Client: The target is bacterial large ribosomal subunit protein bL17: MRHNKKKITLGREKKPREAMFRNLAQSLILHGNIRTTQAKAKALRGVIEPLITIAKKADGLTARRQIQAVLYTDEAINKLVKEVGSKYKDRQGGYTRVIKLPPRKNDGALMARIELV

The starting nanobody, numbered sequentially along its chain: QVQLVESGGGLVQAGGSLRLSCAASERTDGINAMGWFRQAPGKEREFVAAIYRFFGITDYADSVKGRFTISRDNNKNTISLQMNSLKPEDTAVYYCAAQREDTVLRSADRVDHWGQGTQVTVSS

Consultant: All structures and binding effects here are computed, and only experiments could confirm them.

Client: The binder's I57, in CDR2, rests against target P50, L51 and I54. What's the effect of I57K on binding?

Consultant: Negative, and strongly so in the prediction. No reliable pose emerges, probably because a charge is poorly suited to that nonpolar helical patch.

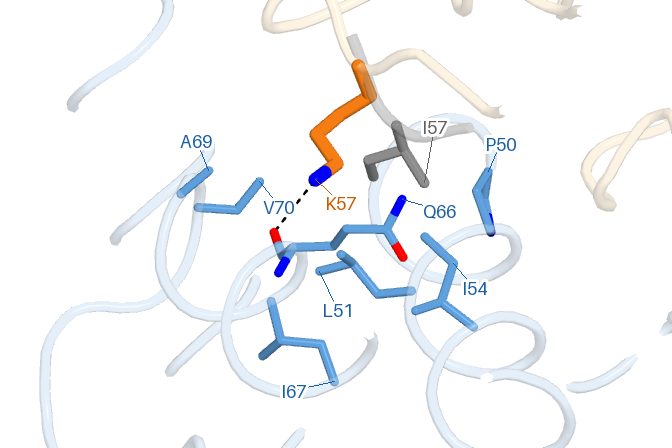
I57K beside target P50, L51 and I54, with the old side chain gray, the new orange and the target's residues blue. These views use one predicted model apiece and draw its polar contacts as dashes; only those that persist from model to model count as bonds in the text.

Client: CDR2's F55 touches target E18, F21, R22, V47 and V70. Can I order F55V without worrying about losing binding?

Consultant: No, predicted binding drops sharply. Valine keeps only E18. Binder F54 and I57 pick up contacts, but apparently cannot replace a ring spanning several helices.

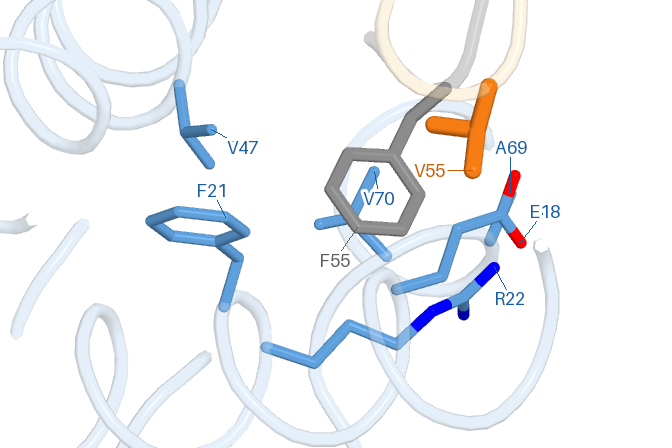
F55V among target E18, F21, R22, V47 and V70.

Client: Back to I57 on target P50, L51 and I54. Is complex formation favoured or disfavoured by I57A?

Consultant: Heavily disfavoured in the prediction, with no dependable pose. Being nonpolar seems insufficient without the size to reach the patch.

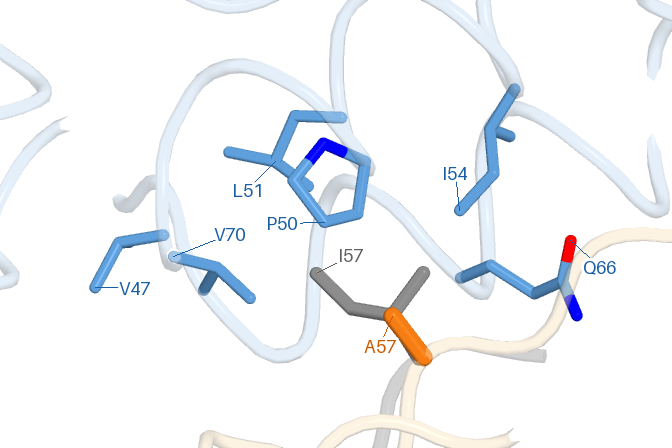
I57A near target P50, L51 and I54.

Client: CDR2's T58 hydrogen-bonds to target Q66 through both backbone and side chain. Is T58A predicted to strengthen or weaken binding?

Consultant: Neither; predicted binding stays about the same. The backbone bond survives, so the hydroxyl looks dispensable. The starting design remains the incumbent.

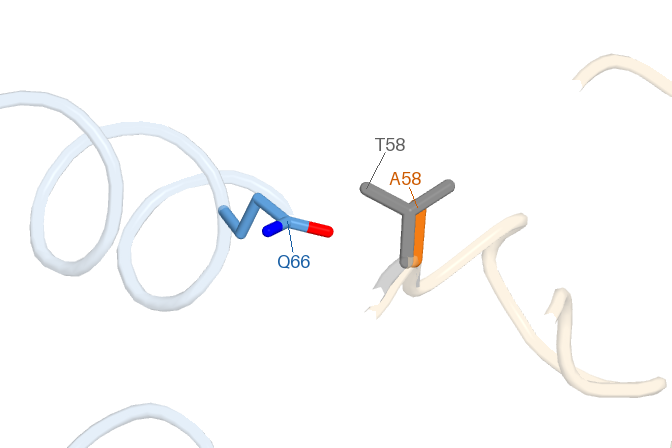
T58A next to target Q66.

Client: Does I57L, replacing the isoleucine on target P50, L51 and I54, cost us anything?

Consultant: No, it gains predicted binding and becomes the incumbent. Leucine touches target P50, I54 and Q66. It keeps the size and oily character, and branching farther from the backbone may fit better.

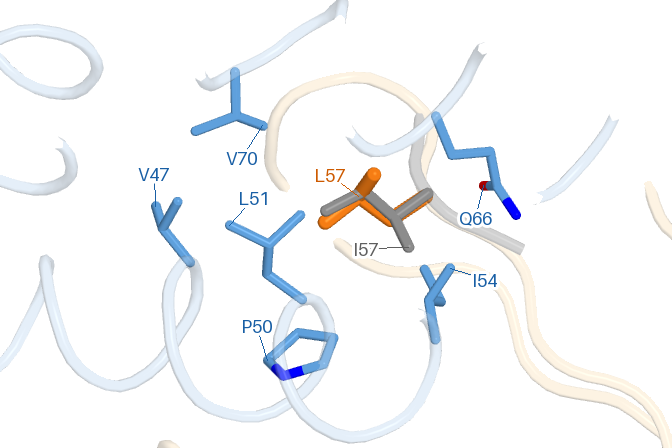
I57L among target P50, L51, I54 and Q66.

Client: R100, in CDR3, has no lasting contact with the target. What's the effect of R100D?

Consultant: Neutral, as modelled. Aspartate makes no lasting contact either, which probably explains why reversing the charge matters little. The incumbent stays.

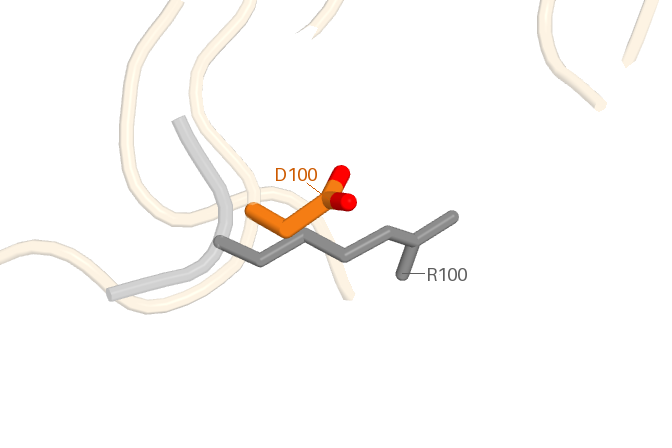
R100D, with no target residue near enough to draw.

Client: CDR3's D102 lies against target R45. Can I safely order D102P?

Consultant: Yes, binding is expected to improve, so it joins I57L in the incumbent. Proline touches target K42 and R45, although binder Y60 loses a backbone hydrogen bond to target K57. The ring may stiffen the loop while resting on those side chains' nonpolar stems.

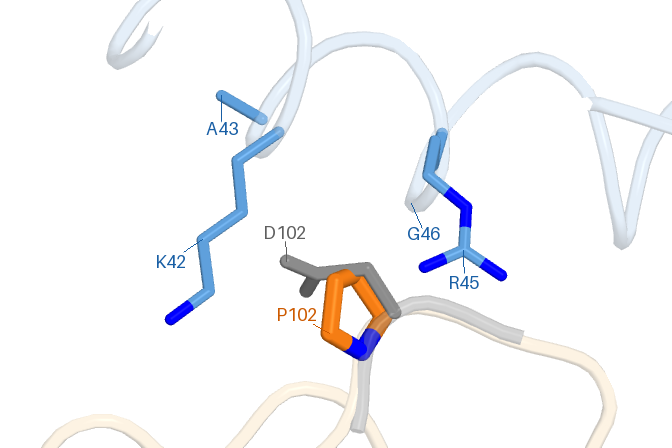
D102P beside target K42 and R45.

Client: Binder L57 now contacts target P50, I54 and Q66. Does L57G favour or disfavour the complex?

Consultant: It is predicted to disfavour it greatly, and no convincing pose forms. As with alanine, the patch is presumably left uncovered.

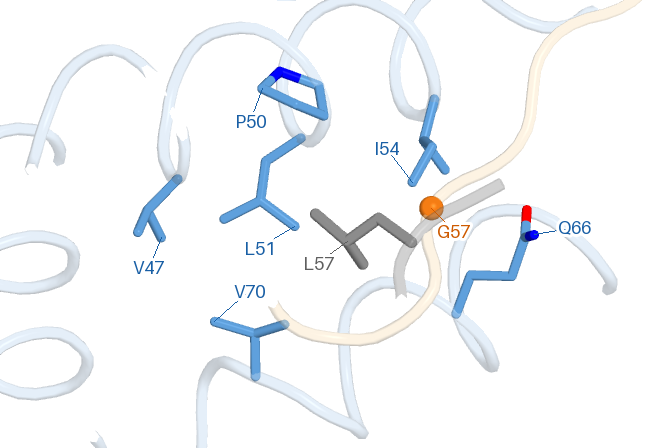
L57G near target P50, I54 and Q66.

Client: In CDR2, Y52 touches target P50, F54 touches F21 and V47, and T58 bonds to Q66. Should Y52K/F54W/T58S strengthen or weaken binding?

Consultant: It is predicted to weaken it severely, leaving no trustworthy pose. Lysine may lose the tyrosine's packing, or tryptophan may crowd the site, but this mutant cannot separate the causes.

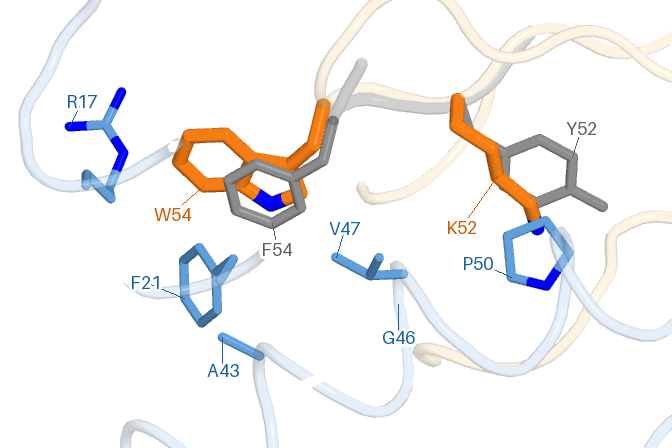
Y52K and F54W laid onto the earlier design's pose, near target F21, V47 and P50.

Client: Binder F55 sits among target E18, F21, R22, V47 and V70, CDR2's D59 grazes T53, and CDR3's R110 bonds to Q92's backbone. Does F55Y/D59F/R110V cost us anything?

Consultant: Yes, much predicted binding is lost. Tyrosine hydrogen-bonds to the backbone of target E18 and R22 but leaves F21. F59 meets target P50, T53 and I54, while V110 loses contact. Binder T103 and V104 also lose target E49 and G93 respectively. The new contacts apparently fail to compensate, though no single edit can be blamed.

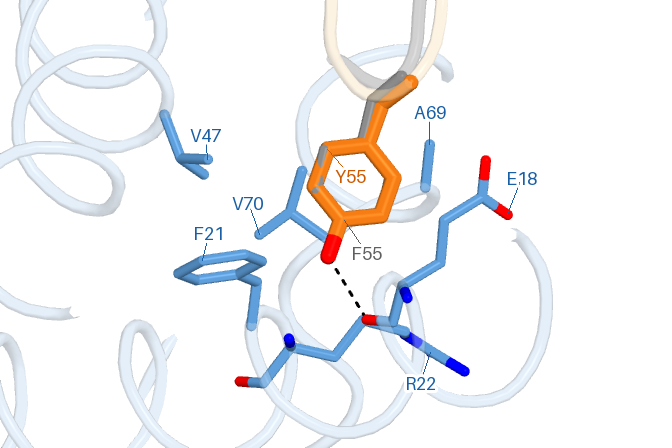
F55Y among target E18, F21, R22 and V70.

Client: Binder F54 touches target F21 and V47, L57 touches P50, I54 and Q66, and R110 bonds to Q92. What's the effect of F54R/L57Q/R110P?

Consultant: Very negative, by prediction. Arginine keeps the packing but brings its positive charge near target R17. Glutamine touches target L51 and I54 and bonds to Q66's backbone, while proline has no stable contact. Repulsion and a polar group on the oily patch are both plausible causes.

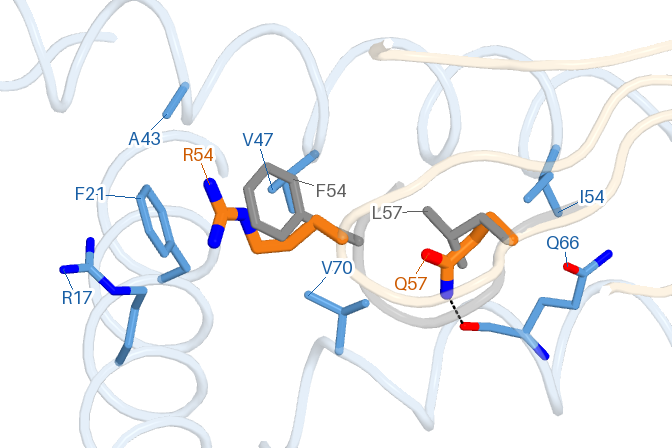
F54R and L57Q near target R17, F21, I54 and Q66.

Client: Binder T58 bonds to target Q66, R100 has no steady partner, and CDR3's T103 hydrogen-bonds to E49. Can I order T58V/R100D/T103G without losing binding?

Consultant: Yes, predicted binding improves, and the incumbent takes all three. Valine keeps the backbone bond, D100 stays out of contact, and glycine skims target R45, G46, E49 and P50. Binder E101 gains a salt bridge to target K42 and V104 reaches T53, while L57 leaves P50. Glycine may let CDR3 settle against the helix, but its contribution isn't isolated.

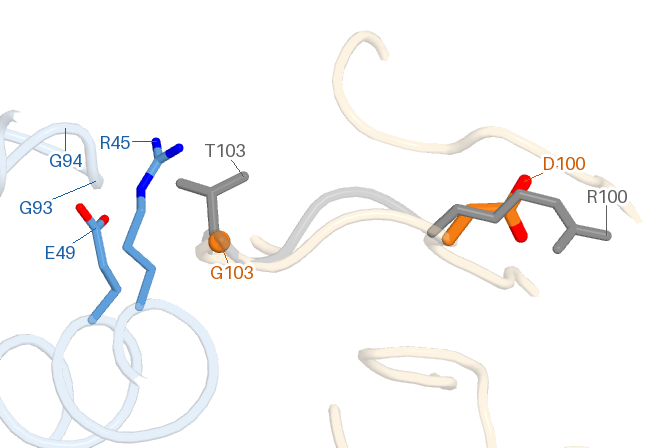
T103G and R100D, with target R45, E49 and G93.

Client: Binder L57 now touches target L51, I54 and Q66, D59 grazes T53 and K57, and CDR3's E101 pairs with K42. Is the complex favoured or disfavoured by L57M/D59N/E101L?

Consultant: Disfavoured, as computed. Methionine covers target V47, P50, L51 and I54, but N59 merely brushes T53, L101 loses the salt bridge, and binder V104 leaves T53. Removing two acids beside target lysines may outweigh the broader packing.

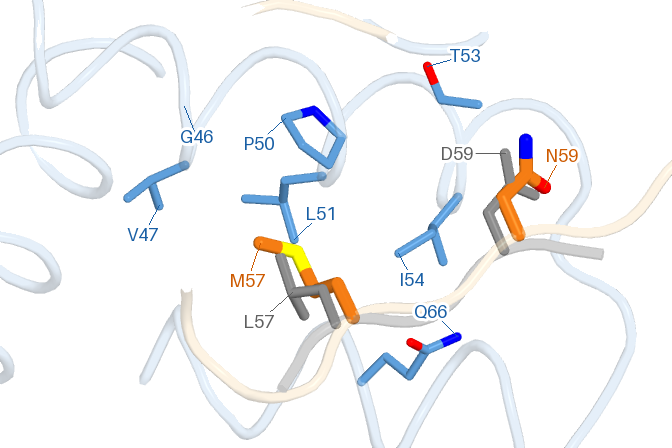
L57M and D59N near target P50, L51, T53 and I54.

Client: CDR1's A33 has no regular target contact, V58 holds target Q66 by its backbone, and G103 skims the helix around E49. Is A33G/V58T/G103T predicted to strengthen or weaken binding?

Consultant: Predicted to weaken it. G33 remains uninvolved. The threonines recover their bonds to target Q66 and E49, and binder R110 engages Q92 and G93, but E101's bridge to K42 disappears. That bridge may matter more than the restored bonds, though A33G could also contribute.

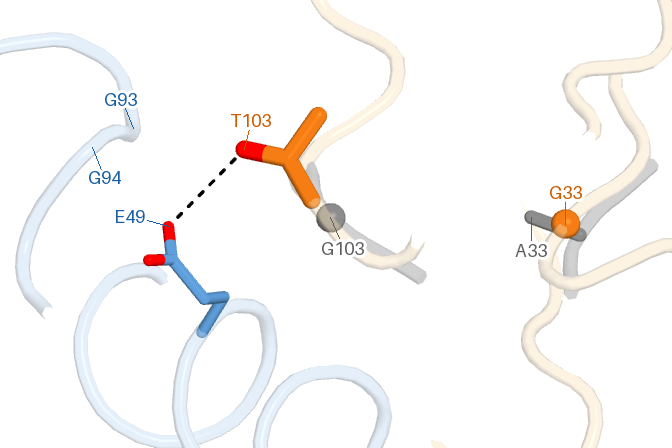
G103T and A33G, with target E49, G93 and G94.

Client: Binder F54 rests on target F21 and V47. Does F54Y cost us anything?

Consultant: No cost; predicted binding holds. Tyrosine keeps both contacts and adds target R17, so there seems to be room for a hydroxyl but little reward. The incumbent is unchanged.

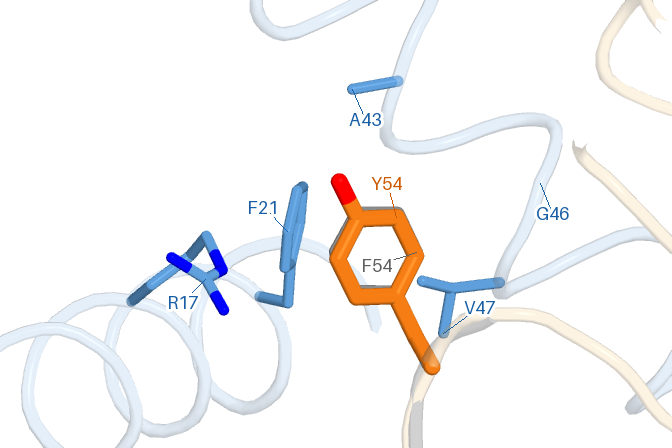
F54Y beside target R17, F21 and V47.

Client: CDR3's R106 sits near the like charge of target K57. What's the effect of R106G?

Consultant: Neutral in the prediction, so we keep arginine. Glycine just brushes target Q92. Framework D62 loses its salt bridge to target K57, perhaps cancelling the relief from repulsion, while framework K65 gains packing against target D59.

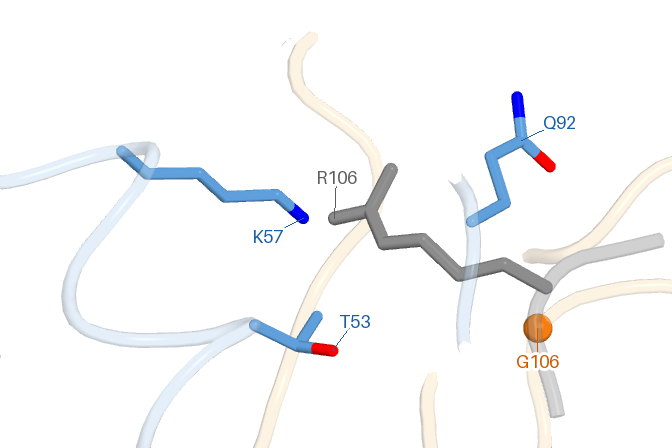
R106G near target T53, K57 and Q92.

Client: Binder Y52 touches target P50, P102 touches K42 and R45, and G103 lies lightly along R45, G46, E49 and P50. Can I order Y52V/P102Q/G103I without worry?

Consultant: No, modelled binding falls steeply and the pose moves. Valine keeps target P50, glutamine only grazes R45, and isoleucine presses on G46. Binder L105 gains target T53, but F54 loses F21, and V104 loses E49 and T53. Bulk at 103 may push the loop away, although the other edits could share responsibility.

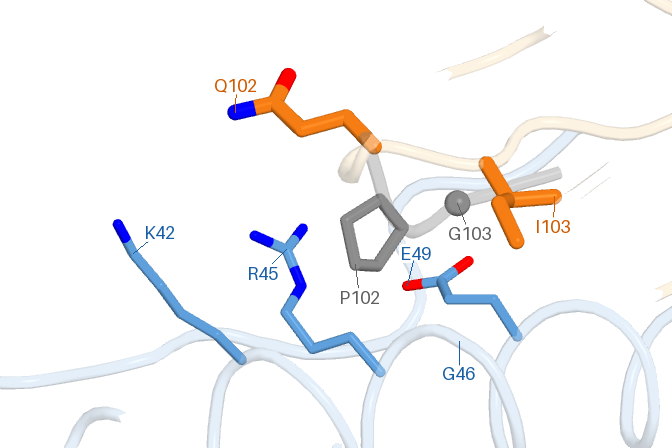
G103I and P102Q beside target K42, R45, G46 and E49.

Client: Binder F54 contacts target F21 and V47, CDR3's V104 contacts E49, T53 and G93, and R110 grazes Q92. Does F54D/V104I/R110E favour or disfavour the complex?

Consultant: Neither; predicted formation is essentially unaffected, and the incumbent stays. Aspartate keeps the packing and forms a salt bridge with target R17. Isoleucine touches target E49, P50, Q92 and G93, while E110 makes no persistent contact. Binder R53, F55 and P102 also gain contacts. The charge pairing may make up for the missing ring.

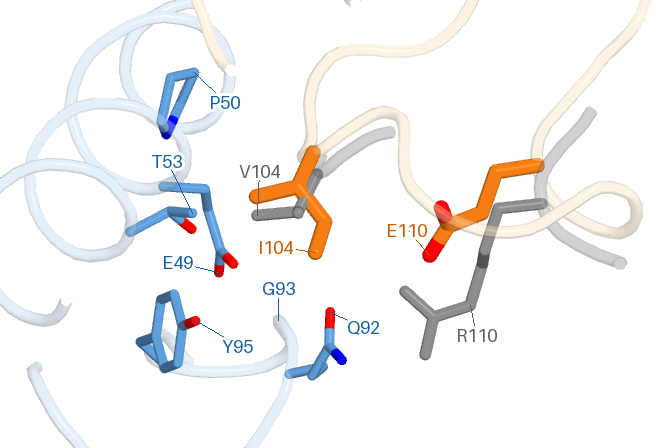
V104I and R110E near target E49, P50, Q92 and G93.

Client: Which design comes out best overall?

Consultant: The one carrying I57L/T58V/R100D/D102P/T103G. It is predicted to bind far better than the start, with a confidently modelled interface: QVQLVESGGGLVQAGGSLRLSCAASERTDGINAMGWFRQAPGKEREFVAAIYRFFGLVDYADSVKGRFTISRDNNKNTISLQMNSLKPEDTAVYYCAAQDEPGVLRSADRVDHWGQGTQVTVSS

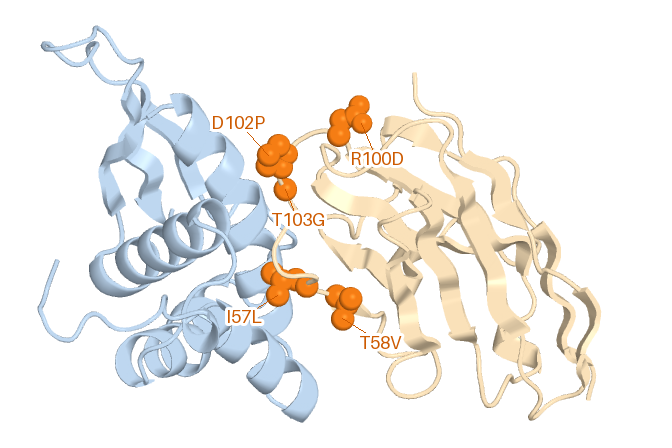
The final complex, with the target pale blue, the binder pale orange and the changed side chains as orange spheres.

Client: What does this target want from a binder?

Consultant: The predictions favour a nonpolar CDR2 against its helices: phenylalanine at binder 55 reaching target F21, V47 and V70, and leucine at 57 by L51 and I54. Shrinking either, or putting lysine at 57, is heavily penalized. Binder 54 accepts phenylalanine or tyrosine, and aspartate in combination, while 58 seems to need mainly its backbone bond to target Q66. Y52 on target P50 is worth keeping, though never tested alone.

In CDR3, they favour proline at 102 and, on evidence from combined edits, glutamate at 101 facing target K42, glycine at 103, and valine or isoleucine at 104. The same combined evidence cautions against bulk at binder 103, removing acids near target lysines, and adding positive charge beside target R17.